# Fitting a minibinder to a DUF6876 protein

How does a small protein cover exposed aromatic rings while accommodating the charged and polar groups between them? That is the problem this site on a DUF6876 domain-containing protein from Cyanophyceae poses for a 64-residue minibinder. Every complex here is a computed model, and every binding outcome is a prediction rather than a measurement.

Target: MKTPQEIASELNQFYGSATLYKHWLGLKYTEGIQYLAQEANCYWLLDAIASHQTKNLLLNPKLREFQIWHLRVQENSGILICEWDTNQEVLRQEIKYTDFPLSHIKLYLVEKVLMLPNEY

Starting binder and first lead: QIKEDQKKTDEELKEVEDAADRFKKTKSKKEKEKIRKIIKRLLIKRDGRQAENVIPPIIKKLDQ

Here is the predicted structure of the unmutated complex.
Amino acid sequence: MKTPQEIASELNQFYGSATLYKHWLGLKYTEGIQYLAQEANCYWLLDAIASHQTKNLLLNPKLREFQIWHLRVQENSGILICEWDTNQEVLRQEIKYTDFPLSHIKLYLVEKVLMLPNEY
Amino acid sequence: QIKEDQKKTDEELKEVEDAADRFKKTKSKKEKEKIRKIIKRLLIKRDGRQAENVIPPIIKKLDQ
């Protein structure tokens, strides 16, 4: 079982992606996101982000092009936040229970492709 | 060991995808409700307690 430190270190090794994976709710995601989902057991996080891609959210044309997603965790609960730009929150969801191993992760959704910041 | 875990994950991902495809193709309200229950069960099987984070927003998205 990898430690949180090992996972965080390995996430820094993803600089781009040769393969895009298809999410069942219509997003695509990179090799780095697949690694994250596997190693942190967080396919639910991909589902959560995809589930928020609704007609109402996407009325904002900036969100159709670029979204910033944060998961922040303290103990076994957290908050999932979407921003259209740095510090410009448009949505948050309380996460009542998670065993996600990092206290924070930032992800980008770029034209329906979910990726790690280093893969952008 | 890692390959066995990946194979199980791939099978679970495919089960949800197949159920979602059935949901899109079904017009019956009663059948859609049965498929929603299947999707909920599959997500709980995959994620355990963390599935609770996503079931409500997923249902809203499926209904749009």

## Round 1: A20V/N53Y

Binder A20 touches target W24, while N53 contacts target W44, Q93, I95 and Y97. Is A20V/N53Y predicted to outperform the current lead?

Result: No, it underperforms and is dropped. V20 still meets target W24, but Y53 trades target W44 and I95 for K96 and loses the hydrogen bond to Y97. The ring may fit poorly there.

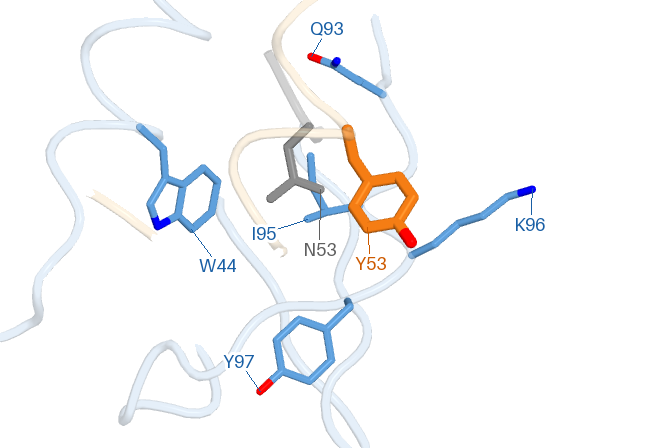
N53Y with target W44, Q93, I95, K96 and Y97, showing the old side chain in gray, the new in orange and the target in blue. In every panel, a dashed line is a polar contact in that particular model; the text counts only contacts that most of the models share.

## Round 2: L43Y/V54G

Binder L43 grazes target W24 and D47, and V54 nestles against target W44, D47 and A48. Does L43Y/V54G strengthen or weaken the modeled complex?

Result: It weakens it greatly, so the lead stands. Y43 hydrogen-bonds to target W24, but G54 hardly reaches the surface. Removing the valine side chain probably leaves a gap and loosens its helix.

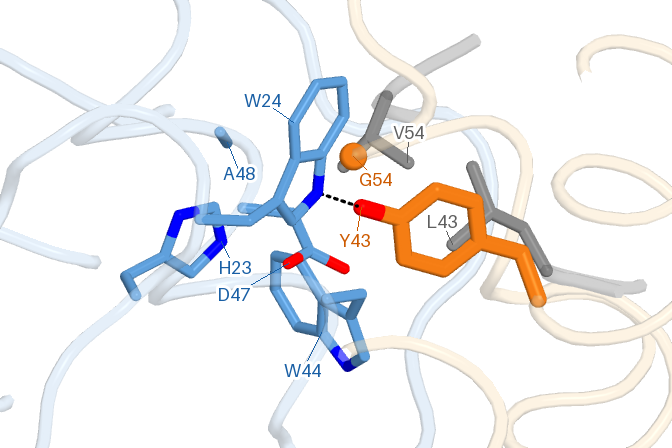
L43Y/V54G with target W24, W44, D47 and A48.

## Round 3: T9S/V16I

Binder loop residue T9 rests on target Q38 and Y43, and V16 on target W24. Is T9S/V16I expected to make the binder stickier?

Result: No, predicted binding is about the same, and the lead stays. S9 makes fainter contact and I16 still covers target W24, suggesting that these conservative swaps are tolerated.

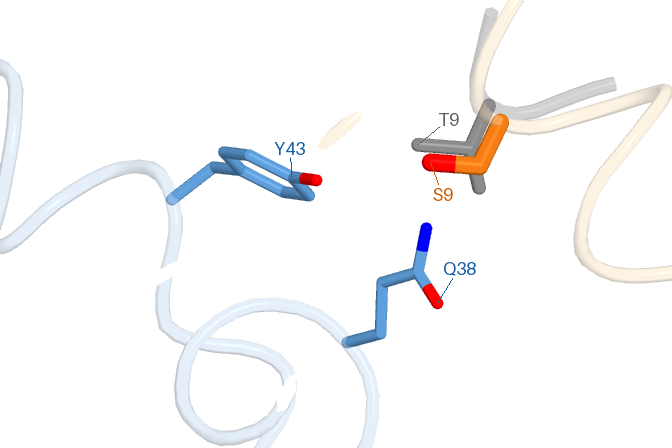
T9S with target Q38 and Y43.

## Round 4: L43I/Q50W

Binder L43 skims target W24, while Q50 hydrogen-bonds to target W44, T98 and D99. True or false: L43I/Q50W is predicted to beat the current lead.

Result: False, it falls behind. I43 leans on target W24, but W50 leaves target W44 and hydrogen-bonds only to D99. Tryptophan may be too bulky here.

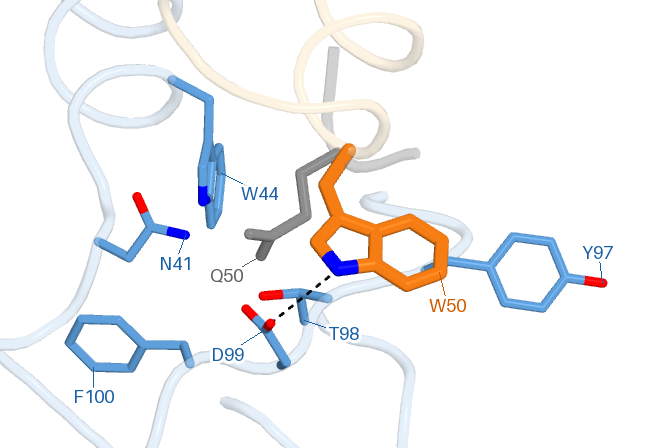
Q50W with target W44, Y97, T98 and D99.

## Round 5: Q6H/Q64Y

Binder Q6 brushes target Q34 and Q38, and the terminal Q64 lies against target T54. Is Q6H/Q64Y expected to bind better than the current lead?

Result: No, it fares worse. Neither new ring finds a steady partner, so lost contacts at the edges may be responsible.

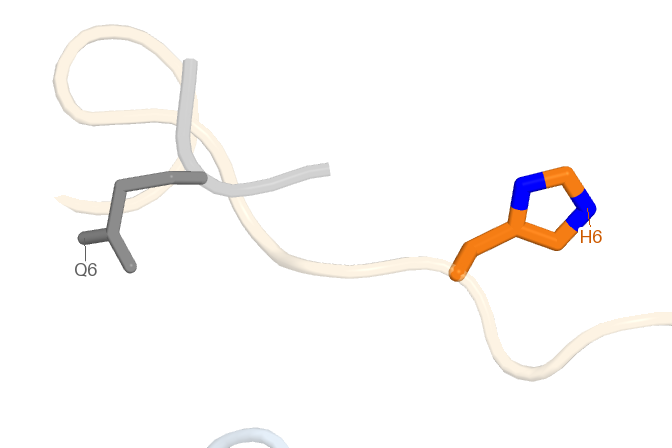
Q6H, with the old binder overlaid on the new pose and no target residue near enough to draw.

## Round 6: P57H/Q64Y

Binder P57, in the third helix, sits on target S51, and Q64 on target T54. Does P57H/Q64Y tighten or loosen the predicted complex?

Result: It loosens it and is set aside. H57 leaves target S51 for H52 and a hydrogen bond to Q93, while Y64 again lacks a partner. Q64Y is a suspect in both rounds, though not tested alone.

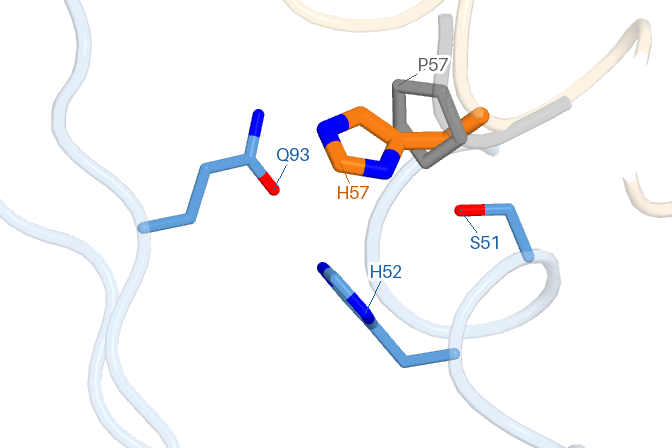
P57H with target S51, H52 and Q93.

## Round 7: R46F/D47N

In the second helix, binder R46 touches target Y43 and forms a salt bridge with target D47. The binder's own D47 lies on target W44, close to that same negative charge. Is R46F/D47N predicted to give a stickier binder?

Result: Yes, and it becomes the current lead. F46 makes no steady contact, but N47 hydrogen-bonds to target D47 and the W44 backbone. Replacing repulsion with hydrogen bonds plausibly outweighs the lost salt bridge.

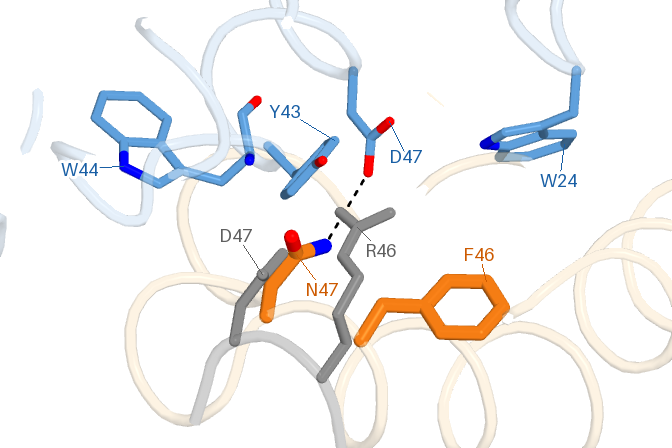
R46F/D47N with target W24, Y43, W44 and D47.

## Round 8: K3Y/K61I

Binder K3 has no steady partner, while K61 touches target L25 and S51 and hydrogen-bonds to the Q53 backbone. True or false: K3Y/K61I would surpass the current lead in computed binding.

Result: False, it would underperform. Y3 remains unengaged, and I61 meets target S51, Q53 and T54 but loses L25 and the hydrogen bond. Branching close to the backbone may suit this helical position poorly.

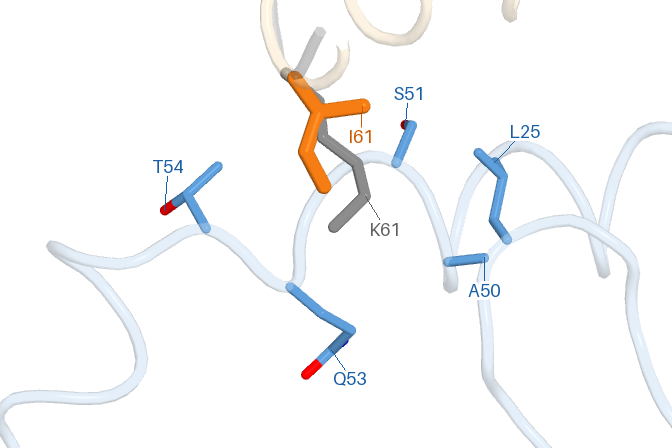
K61I with target L25, S51, Q53 and T54.

## Round 9: N47K/E52R

Binder N47 hydrogen-bonds to target W44 and D47, and E52 just reaches target K96 and Y97. Does N47K/E52R outperform the current lead in predicted binding?

Result: No, it does far worse. The binder cannot be placed reliably, so contacts offer no explanation. Lysine might not fit where asparagine does, or R52 might repel target K96.

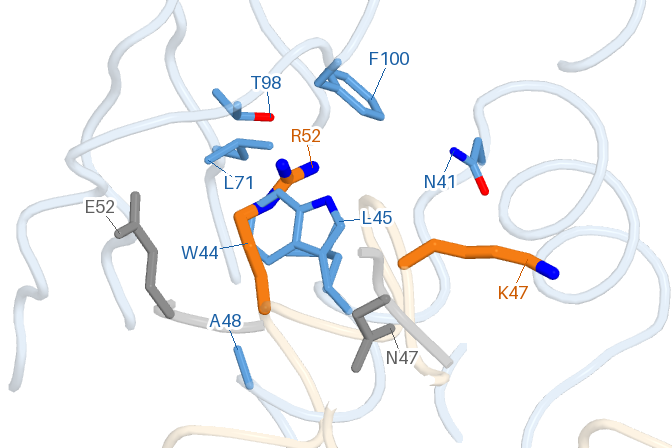
N47K/E52R overlaid on the earlier pose, with target N41, W44, A48 and T98.

## Round 10: L13I/R49W

Binder L13 rests on target W24, and R49 on target Y97. Is L13I/R49W expected to strengthen or weaken the complex?

Result: It weakens it sharply and is dropped. No dependable binding geometry emerges, leaving the cause unresolved.

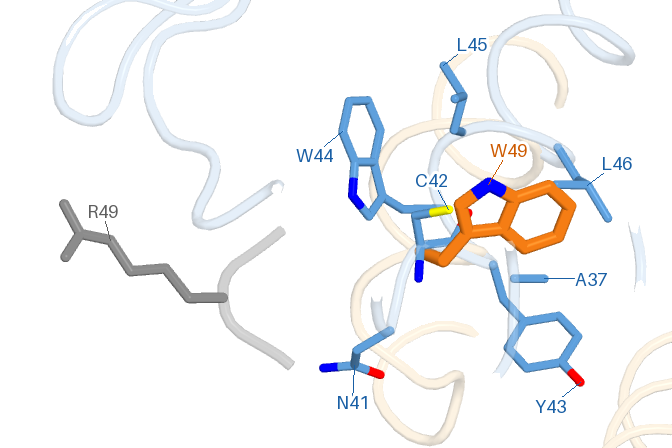
R49W overlaid on the earlier pose, with target N41, Y43 and W44.

## Round 11: Q1L/V54H

Binder Q1 has no lasting contact, while V54 sits against target W44, D47 and A48. Is Q1L/V54H likely to make the modeled binder stickier?

Result: No, likely less sticky. L1 stays free, and H54 exchanges target D47 for I95 and a hydrogen bond to Q93. Binder Q50, N53 and I58 each lose contact with part of the site, suggesting crowding.

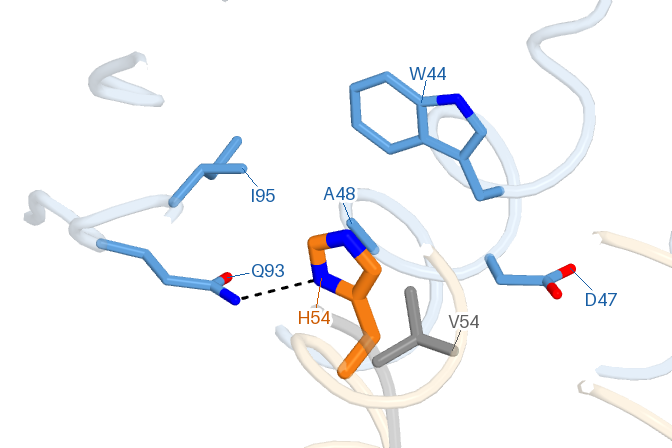
V54H with target W44, D47, A48, Q93 and I95.

## Round 12: E4P/K8F

Near the binder's N-terminus, neither E4 nor K8 steadily touches the target. True or false: E4P/K8F is predicted to outperform the current lead.

Result: True, and both mutations carry forward. F8 settles on target W24 as binder L13 leaves it, and P4 grazes target Y21 and K22. The binder's first three residues now engage target T19, K28 and the L20 backbone. Aromatic packing and a stiffer chain may together position this segment.

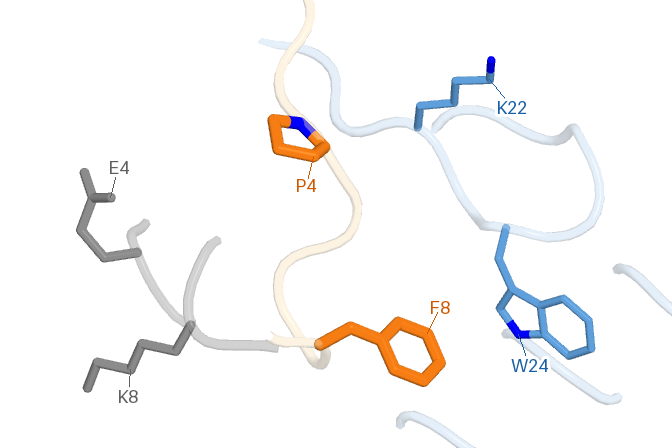
E4P/K8F with target K22 and W24, the old binder overlaid on the new pose.

## Round 13: Q1N/F46R

Binder Q1 pairs backbone to backbone with target L20, while F46 lacks a steady partner. Is Q1N/F46R computed to bind better than the current lead?

Result: Yes, and it takes over as lead. N1 adds a hydrogen bond to target T19, and the restored R46 regains target Y43 and the salt bridge to target D47, now alongside neutral binder N47. Either mutation could contribute.

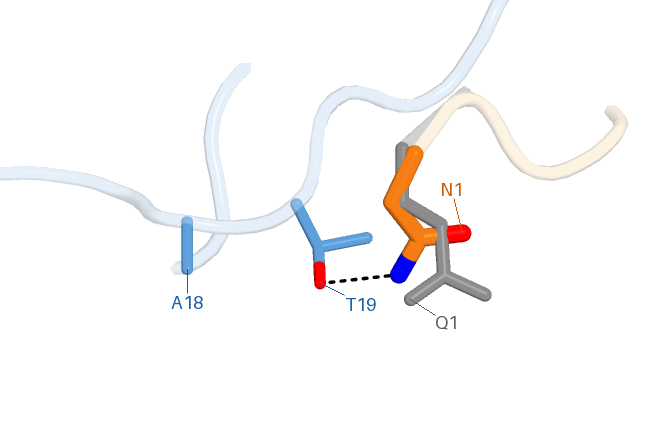
Q1N with target A18 and T19.

## Round 14: V54W/I58F

Binder V54 fits against target W44, D47 and A48, and I58, a helical turn later, against target W24 and L25. Does V54W/I58F strengthen or weaken the modeled complex?

Result: It weakens it severely, so the lead holds. W54 shifts to target W24, D47 and S51, F58 has no steady contact, and binder K61 loses much of its grip. The larger rings probably pry the helix away.

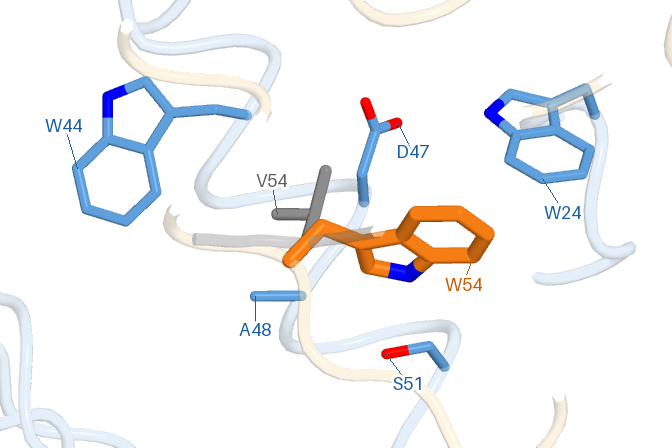
V54W with target W24, W44, D47, A48 and S51.

## Round 15: Q50A/K61L

Binder Q50 hydrogen-bonds to target W44, T98 and D99, while K61 lies along target L25, S51 and T54 and bonds to the Q53 backbone. Is Q50A/K61L expected to make the binder stickier?

Result: No, predicted binding is roughly unchanged, and the lead is kept. The hydrogen bonds vanish, but A50 still touches target W44 and L61 preserves lysine's packing. Those bonds may barely repay the cost of displacing water, or the mutations may offset each other.

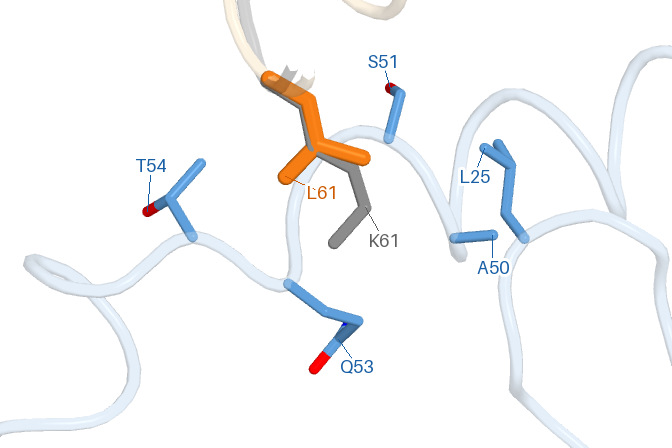
K61L with target L25, S51, Q53 and T54.

## Round 16: F8W/L43K

Binder F8 and L43 both press on target W24. True or false: F8W/L43K would beat the current lead in predicted binding.

Result: False, it would fall far short. W8 stays on target W24, but K43 scarcely reaches it and binder L13 loses it. Added charge or bulk probably disrupts this hydrophobic cluster.

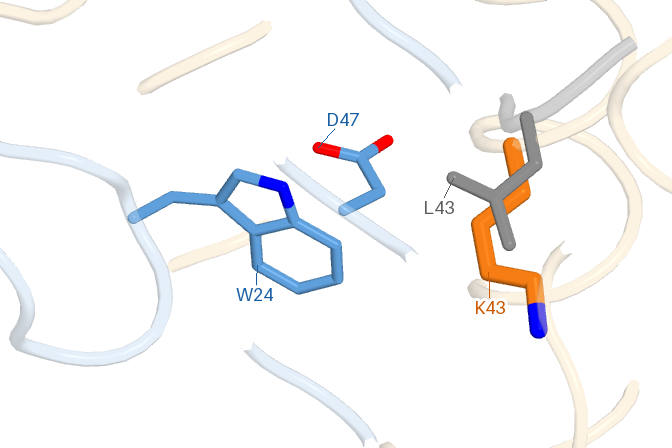
L43K with target W24 and D47.

## What does this target want from a binder?

The best design comes from round 13. It carries Q1N/E4P/K8F/D47N and is predicted to bind far better than the start.

Final binder: NIKPDQKFTDEELKEVEDAADRFKKTKSKKEKEKIRKIIKRLLIKRNGRQAENVIPPIIKKLDQ

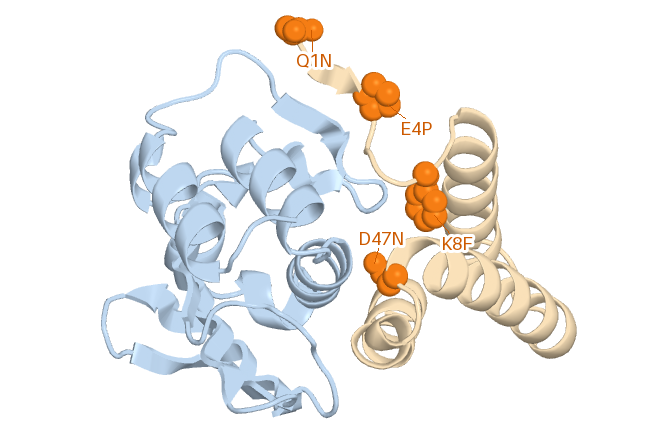
The final complex, with the target pale blue, the binder pale orange and side chains that differ from the start as orange spheres.

Because mutations come in pairs, preferences at single positions are inferences. The predictions favor a hydrophobic collar around target W24, formed by binder F8, L13, V16, L43 and I58, and an N-terminal segment that pairs with the backbone of target L20 and K22. Facing target D47, they favor positive R46 beside a neutral amide at binder position 47. Along the third helix, they favor compact side chains, with N53 and V54 on target W44 and P57 on target S51, plus a residue at 61 that reaches target L25. The hydrogen bonds of binder Q50 and K61 appear negotiable.

The predictions argue against either charge at binder position 47, lysine at 43, glycine at 54, and aromatic rings along the contact face of the third helix.